# Editing a minibinder against an archaeal RNA 2',3'-cyclic phosphodiesterase

Target sequence: MRAFIALCIPEQIRKSLYAELSGLAIRCGAKPIPEQNLHITLEFLGDISEDTANTVSSLMKSFEASSFEAKLGPVSTFGNKSSVAFVGLEKGAEDAASIQERLHSGLLNVTELLDIDKRVFVPHVSIARGQSKSLNKMAELSSKCWKGSELFIVNRMEFKKSILGKSSAAYETIFEKELL

Starting binder, 68 residues: MTDEEQIREIAEELGGEIVPVIRAVSKRFGISPEASRGLEYMAHDMGIANRDDLVEYLMDYLEEYRAQ

Computed backbone of the complex, before any changes:
């Protein structure tokens, strides 16, 4: 199963992101990420077995982390060859990074399937995909309609698997956890 | 056979499964293991979930990878 662990974005914030930015994405020739799929990936696990999924669920059951206050920032891309447009955490990035590091360390202790090559963790919400020119145009124009989110609380994380879909991924929750 | 035709053939053989297709394409076109891992992550970050979107992404990637 193709699986990942994520911090959840509250429904009102997901609705605001999608309502404000999906039309712009389409007008720029990009494909918006569906509202229900908006999240912050903490760990991409790749393709894992059911046994590994059970191990990850058990780790999450005992994992403890605190809720934190967050705010989404402006629309950006990962440079001139980016395949996504995203919003970062203007507030809460250090909290998300701390949770990610502790989670990553815990996963390495209970499974050997994770790649030792660590990518630099940049907490973000992908909001559109497409060709880099479309995404850079979207990011440039977005400042006219998106100034960032209101403050919100990140209080949930989920272990999810990707299900094949026709136009976009569907996600199924394997394990969910409220943060303290 | 064009790159696209080769990638579509791989995708058809592997039932459009995202990770197996990325790994097979990486082997076929000499994409490094590190770069191939990056493709798996980016396919996830993009929310790719079907064969046609995967093929399109891999074609775009390969075109830029070879232009270096």
């Amino acid at each position: 199963m193709r699986a990942f662990i994520a911090l959840c974005i509250p429904e009102q914030i997901r609705k605001s992101l999608y309502a404000e930015l999906s039309g712009l994405a389409i007008r720029c020739g990009a494909k918006p990420i569906p509202e229900q799929n908006l999240h912050i990936t903490l760990e991409f696990l790749g393709d894992i077995s059911e046994d590994t999924a059970n191990t990850v669920s058990s780790l999450m059951k005992s994992f403890e982390a605190s809720s934190f206050e967050a705010k989404l920032g402006p629309v950006s891309t990962f440079g001139n060859k980016s395949s996504v447009a995203f919003v970062g955490l203007e507030k809460g990035a250090e909290d998300a990074a701390s949770i990610q590091e502790r989670l990553h360390s815990g996963l390495l202790n209970v499974t050997e399937l994770l790649d030792i090559d660590k990518r630099v963790f940049v907490p973000h919400v992908s909001i559109a995909r497409g060709q880099s020119k479309s995404l850079n145009k979207m990011a440039e124009l977005s400042s006219k309609c998106w100034k960032g989110s209101e403050l919100f609380i990140v209080n949930r994380m989920e272990f999810k698997k990707s299900i094949l879909g026709k136009s976009s991924a569907a996600y199924e929750t394997i394990f969910e956890k409220e943060l303290l | 056979m064009t790159d696209e035709e080769q990638i579509r053939e791989i995708a058809e053989e592997l039932g459009g499964e995202i990770v197996p297709v990325i790994r097979a394409v990486s082997k076929r076109f000499g994409i490094s293991p590190e770069a191939s891992r990056g493709l798996e992550y980016m396919a996830h970050d993009m929310g790719i979930a079907n064969r046609d979107d995967l093929v399109e992404y891999l074609m775009d990637y390969l075109e830029e990878y070879r232009a270096q």

The site spanned target strands carrying Arg2, Phe4, Thr41, Phe44, Val84 and Arg129, along with neighboring loops. The binder met it mainly through helix 3 and the following loop, flanked by helices 2 and 4. All structures and binding outcomes here were computed, not measured.

## Trial 1: E64W

Binder Glu64, in helix 4, lay against the target's Lys81. With tryptophan there, predicted engagement intensified. Trp64 rested on target Asn80 instead, its broad ring perhaps covering this loop better. The edit was kept.

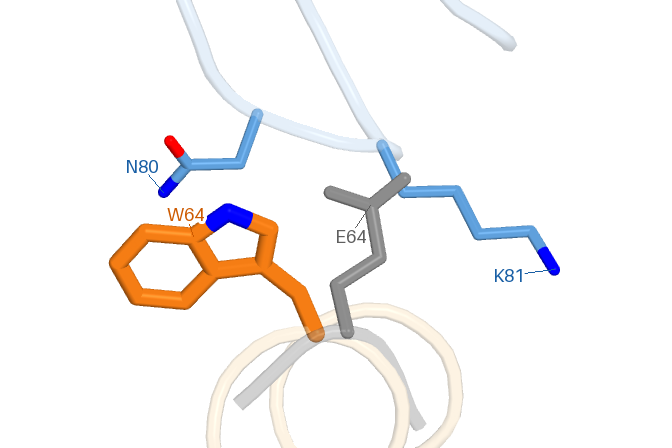
E64W beside target Asn80 and Lys81, with the old side chain gray, the new one orange and target residues blue. These views use one predicted model apiece and draw its polar contacts as dashes; some don't hold up in repeat predictions, and the text doesn't count them.

## Trial 2: G15E and G47H

Both binder glycines sat in loops: Gly15 had no lasting contact, while Gly47 grazed target Ile33, Arg129, Ala169 and Tyr171. Predicted binding went up, and both edits were kept. His47 packed against target Ile33, Asn37 and Tyr171 and hydrogen-bonded to Tyr171. Glu15 made no lasting contact, so filling the space at 47 was the likelier cause, though it was not isolated.

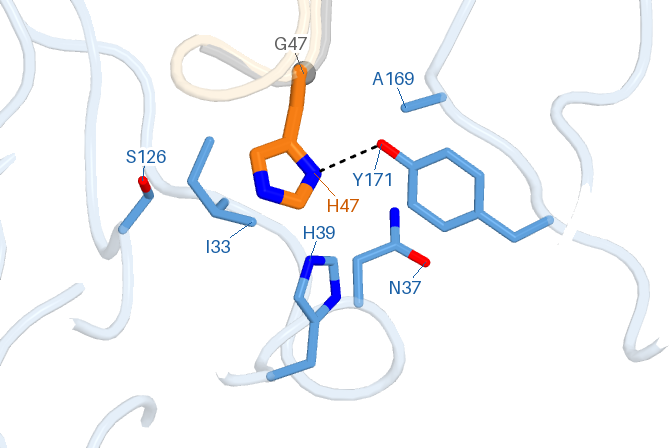
G47H among target Ile33, Asn37 and Tyr171.

## Trial 3: V19D and N50K

Binder Val19, in helix 2, touched target Arg2 and Asp47; the binder's loop residue Asn50 hydrogen-bonded to the backbone of target Ser167. Under these edits, the modelled interface became weaker. Asp19 formed a salt bridge with Arg2, but Lys50 lost the backbone bond, which may have outweighed it.

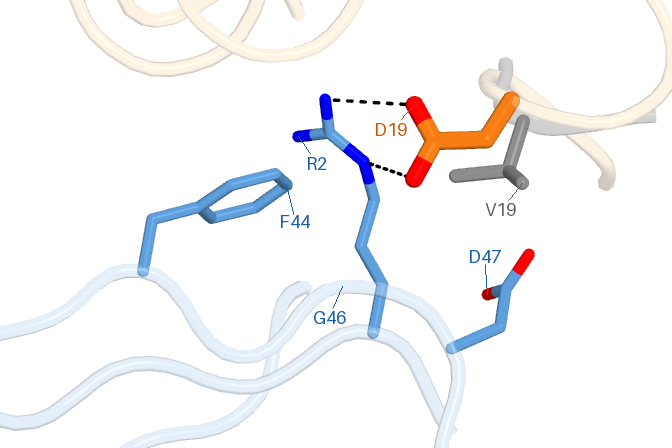
V19D near target Arg2 and Asp47.

## Trial 4: D3A and N50K

Binder Asp3, in helix 1, had no regular target contact, and N50K again replaced the partner of target Ser167. Engagement was predicted to fade. Ala3 likewise made no lasting contact, while Lys50 only leaned on Ser167, casting suspicion on the edit shared with the previous trial.

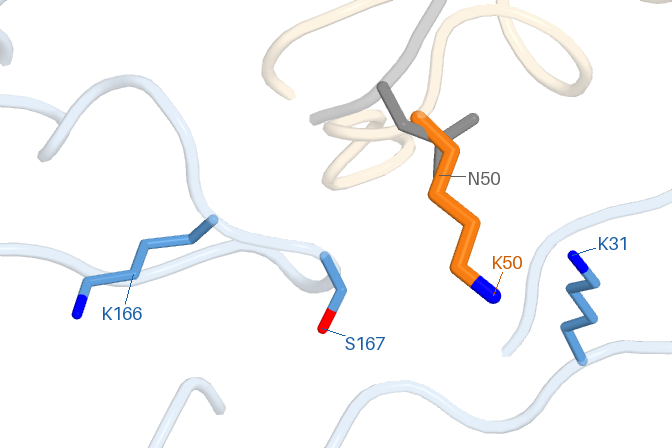
N50K near target Lys31, Lys166 and Ser167.

## Trial 5: N50K

The binder's Asn50, bonded to the target's Ser167 backbone, was now changed alone. Computed binding went down sharply. Lysine again touched Ser167 without the hydrogen bond. Asparagine's short amide probably suited that backbone better than a long cation near target Lys31 and Lys166. Why the loss was larger alone than in the pairs was unclear.

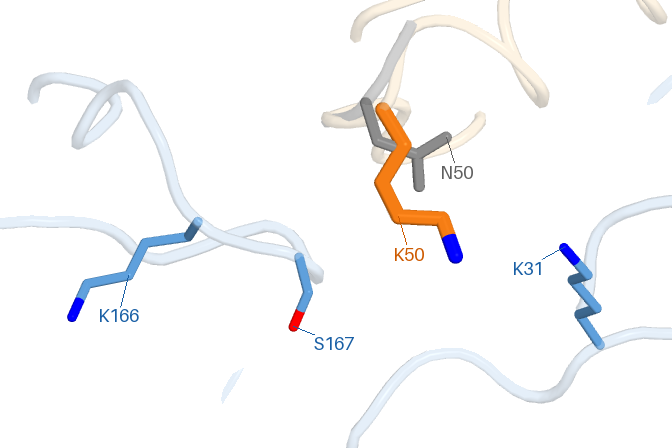
N50K beside target Lys166 and Ser167.

## Trial 6: E40Q and Y57L

Binder Glu40, in helix 3, rested on target Phe44, and binder Tyr57, in helix 4, on target Ser82. The modelled interface became neither stronger nor weaker, and the edits were not kept. Gln40 preserved the Phe44 contact, while Leu57 only brushed Ser82. Neither the charge at 40 nor the ring at 57 appeared essential.

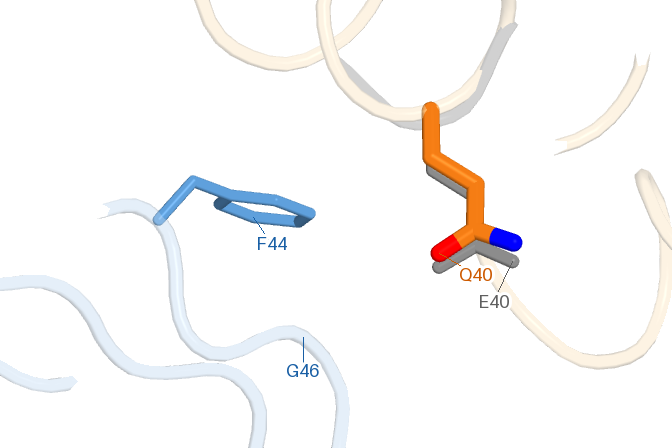
E40Q near target Phe44 and Gly46.

## Trial 7: E17N and D60E

Binder Glu17, in a loop, skimmed target Leu164. Binder Asp60, in helix 4, formed a salt bridge with target Lys81 and hydrogen bonds to Ser82 and Gln131. Predicted engagement faded. Asn17 still skimmed Leu164, but Glu60 retained only the Gln131 bond. The extra methylene plausibly carried the carboxylate past its other partners.

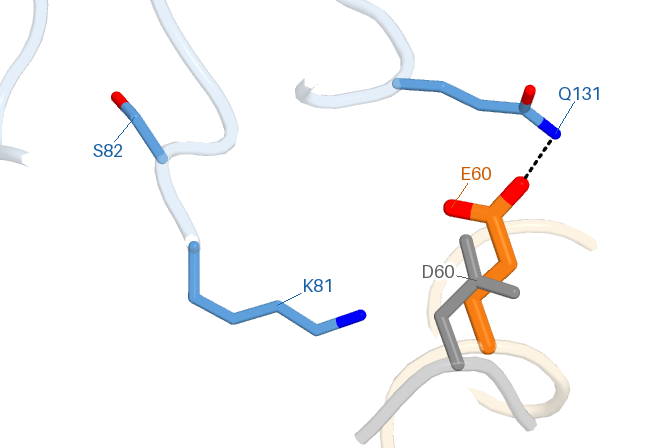
D60E among target Lys81, Ser82 and Gln131.

## Trial 8: R37Y and D45S

In binder helix 3, Arg37 paired with target Asp115, while Asp45 touched target Phe78 and hydrogen-bonded to His124 and, through its backbone, Ser126. Predicted binding fell steeply. Tyr37 found target Phe44, Ile116 and Asp117 but gave up the salt bridge; Ser45 kept only the backbone bond. Either loss of a charged partner could have been responsible.

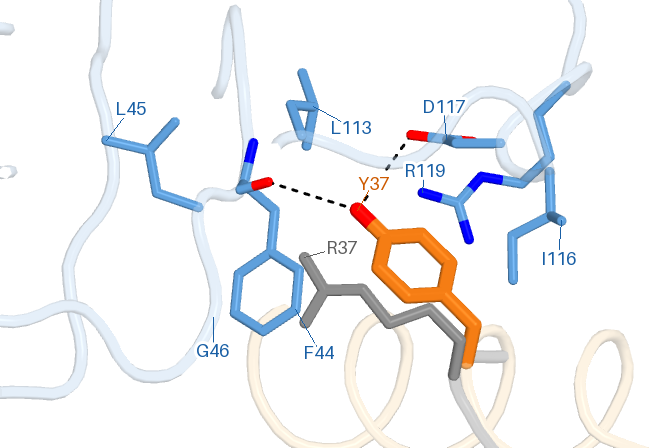
R37Y near target Phe44, Ile116 and Asp117.

## Trial 9: V19D and Y65L

V19D again replaced the binder valine touching target Arg2 and Asp47, this time alongside an edit to Tyr65, a helix 4 residue without lasting contacts. The modelled interface became stronger, and both edits were kept.

Asp19 bridged to Arg2 despite the like charge of nearby Asp47. Binder Arg23 also paired with Asp47, and the backbone of binder Glu40 bonded to Arg2. Leu65 stayed off the target, so this charge network was the likelier explanation, suggesting that N50K had masked its benefit in trial 3.

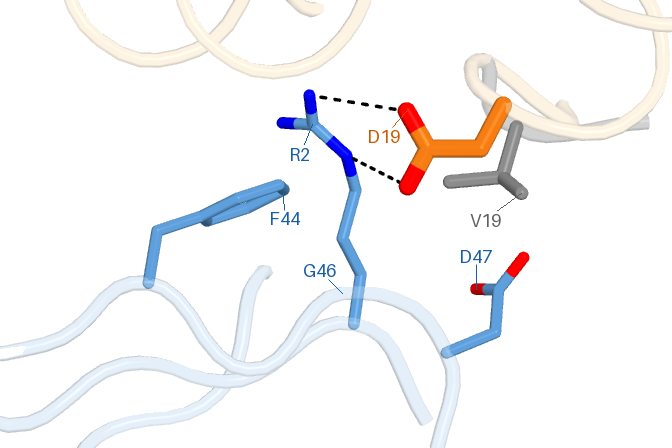
V19D beside target Arg2 and Asp47.

## Trial 10: H44Y

Binder His44, in helix 3, nestled against target Phe4, Thr41 and Phe44 and hydrogen-bonded to Thr41. With tyrosine, engagement was predicted to weaken. Tyr44 kept those contacts and added a bond to target His39, but binder Glu40 lost its backbone bond to target Arg2. The larger ring may have displaced the helix; its own contacts did not explain the decline.

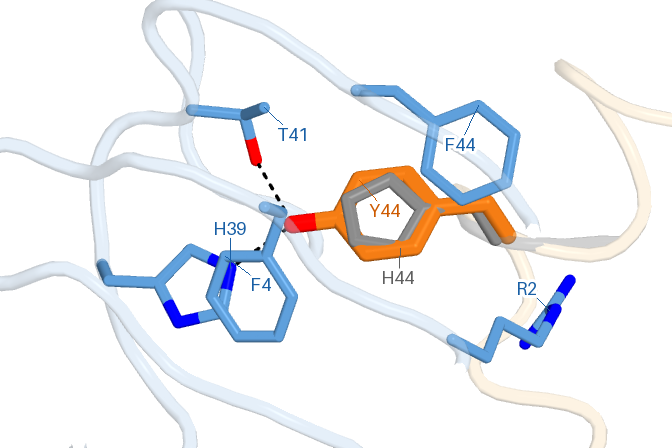
H44Y among target Phe4, His39, Thr41 and Phe44.

## Trial 11: G16M and H47T

Binder Gly16, in a loop, grazed target Leu164, while binder His47 engaged target Ile33, Asn37 and Tyr171. Computed binding went down. Met16 added no real contact. Thr47 kept Ile33 and gained a backbone bond with target Ala169, but lost Asn37 and Tyr171, probably being too short to replace the ring.

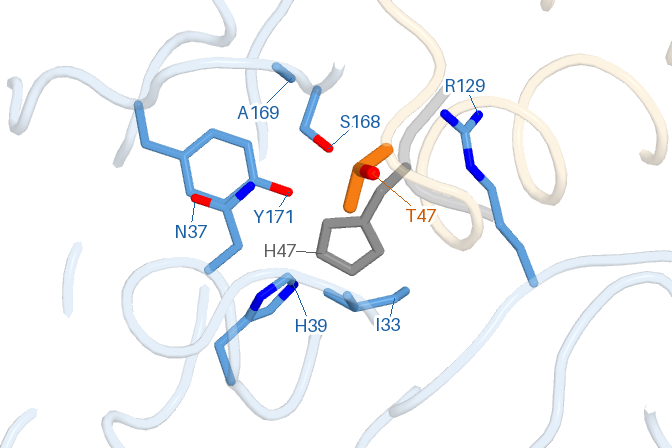
H47T near target Ile33, Ala169 and Tyr171.

## Trial 12: R23K and D53Y

Binder Arg23, in helix 2, paired with target Asp47, and binder Asp53, in helix 4, with target Lys31 and Arg129. Under these edits, the predicted interface became much weaker. Lys23 held no lasting contact, and Tyr53 merely lay against Arg129. Losing salt bridges on both flanks likely explained the drop, though each edit's share was unknown.

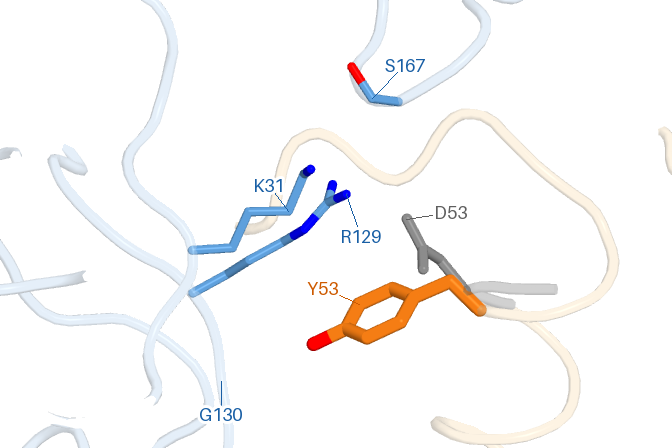
D53Y near target Lys31 and Arg129.

## Trial 13: H47N and N50K

These edits replaced two binder loop residues: His47, set against target Ile33, Asn37 and Tyr171, and Asn50, bonded to target Ser167. Predicted engagement faded. Asn47 hydrogen-bonded to Asn37 and Tyr171 but packed only against Ile33, and Lys50 again lacked the backbone bond. Since N50K was costly alone, this said little about asparagine at 47.

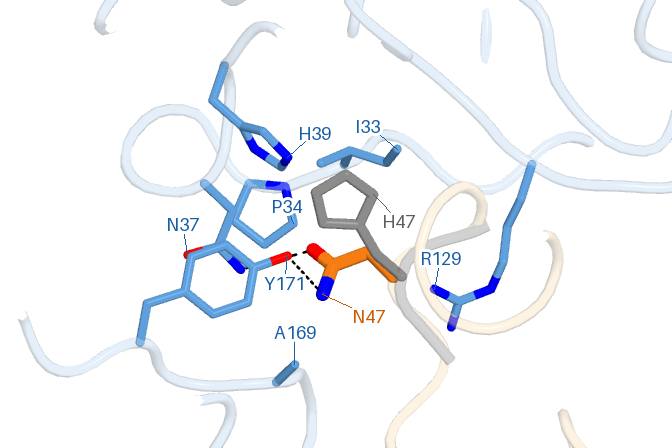
H47N among target Ile33, Asn37 and Tyr171.

## Trial 14: D19N and A49F

Binder Asp19 bridged to target Arg2, and the binder's loop residue Ala49 touched target Ala169. Modelled binding declined. Asn19 hydrogen-bonded to target Arg2 and Asp47 but could not form a salt bridge, while Phe49 spread across target Ser162, Ala169 and Tyr171. The lost charge or the added bulk could have been the cost.

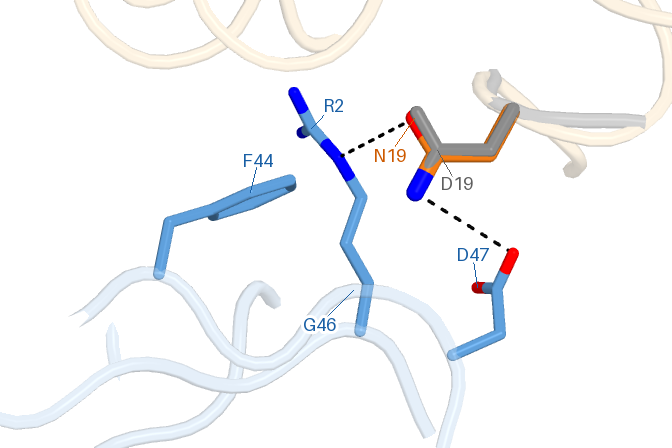
D19N near target Arg2 and Asp47.

## Trial 15: D19N and Y41S

The binder's partner for target Arg2 was neutralized again, alongside an edit to Tyr41 in helix 3, which lay on target Phe44 and Asp117. The predicted interface became weaker. Ser41 scarcely reached either residue, and Asn19 again traded the salt bridge for hydrogen bonds. Both D19N variants also lost binder Glu40's backbone bond to Arg2, supporting a role for the charge without isolating it.

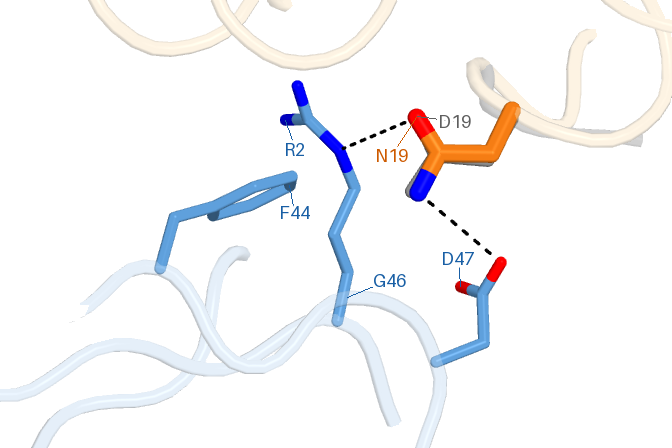
D19N beside target Arg2 and Asp47.

## Trial 16: I48M

The binder's loop residue Ile48 only brushed target Arg2 and Arg129. With methionine, computed engagement faded. Met48 grazed target Ala169 instead, and binder Met42 and Asp45 lost contact with target Phe78. The branched isoleucine may have helped position the loop and adjoining helix.

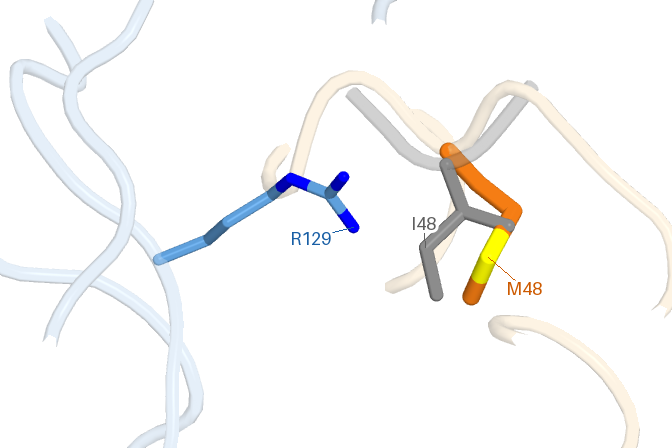
I48M near target Arg129.

## Trial 17: A49K and D60N

Binder Ala49 touched target Ala169, while binder Asp60 lay against target Lys81 and bonded to Ser82 and Gln131. Predicted binding dropped sharply. Lys49 added contact with target Ser168, but Asn60 lost both hydrogen bonds and hardly reached Gln131. Together with D60E, this suggested that aspartate's length and charge both mattered, although Lys49 may have contributed.

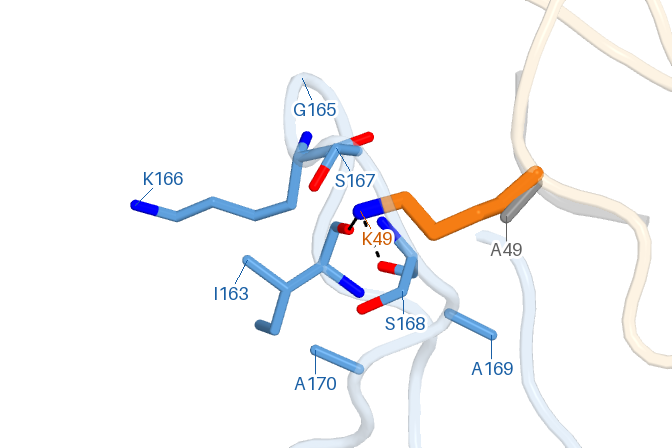
A49K beside target Ser168 and Ala169.

## Trial 18: H44E and E56D

Binder His44 sat against target Phe4, Thr41 and Phe44; binder Glu56, in helix 4, grazed target Gln131. The modelled interface became far weaker. Glu44 stayed against both phenylalanines but lost Thr41, and Asp56 had no lasting contact. A carboxylate in this aromatic pocket was the more plausible cause.

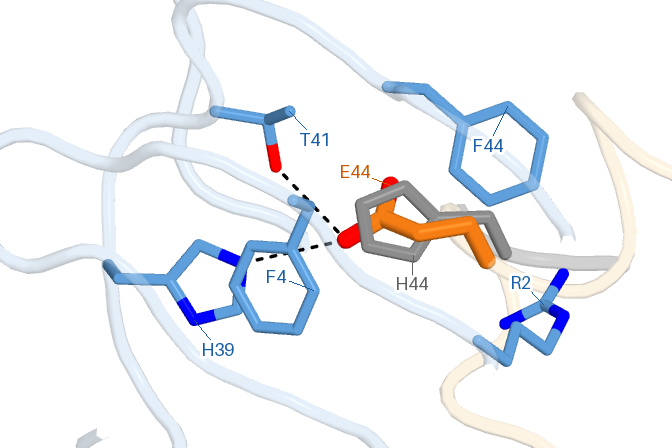
H44E among target Phe4, Thr41 and Phe44.

## The final design

The best design overall came from trial 9 and carried G15E, V19D, G47H, E64W and Y65L. It was predicted to bind far better than the start, with a confidently modelled interface.

Final sequence: MTDEEQIREIAEELEGEIDPVIRAVSKRFGISPEASRGLEYMAHDMHIANRDDLVEYLMDYLEWLRAQ

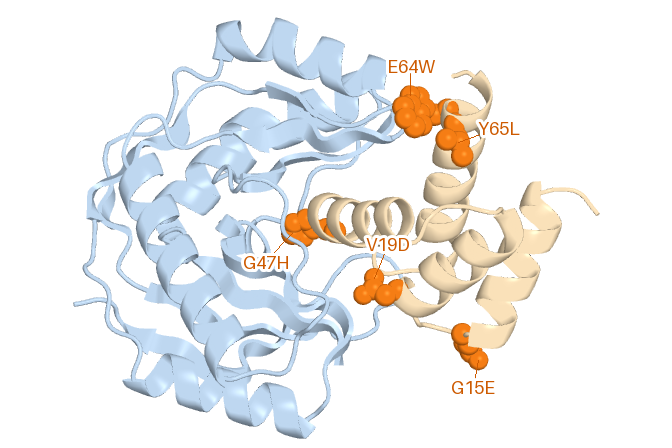
The final complex, with the target pale blue, the binder pale orange and side chains changed from the start as orange spheres.

## What this target wants

The predictions favored a compact, hydrogen-bonding ring at binder position 44, against target Phe4, Thr41 and Phe44, and histidine at 47, against target Ile33, Asn37 and Tyr171. Binder Tyr41, Met42 and Met46 supplied the surrounding packing, though neither methionine was varied. Tryptophan at 64 was favored beside target Asn80.

Around this core, the favored designs matched charges and hydrogen bonds: binder Asp19 to target Arg2, Arg23 to Asp47, Arg37 to Asp115, Asp45 to His124, Asp53 to Lys31 and Arg129, Asn50 to the Ser167 backbone, and Asp60 to Ser82 and Gln131. Most of that evidence came from paired edits.

The clearest substitutions to avoid, each predicted to weaken binding alone, were lysine at 50, tyrosine at 44 and methionine at 48. Variants that neutralized the interface aspartates, lengthened Asp60, enlarged Ala49 or placed an acid at 44 were also disfavored, and extra contacts did not reliably make up for lost polar pairings.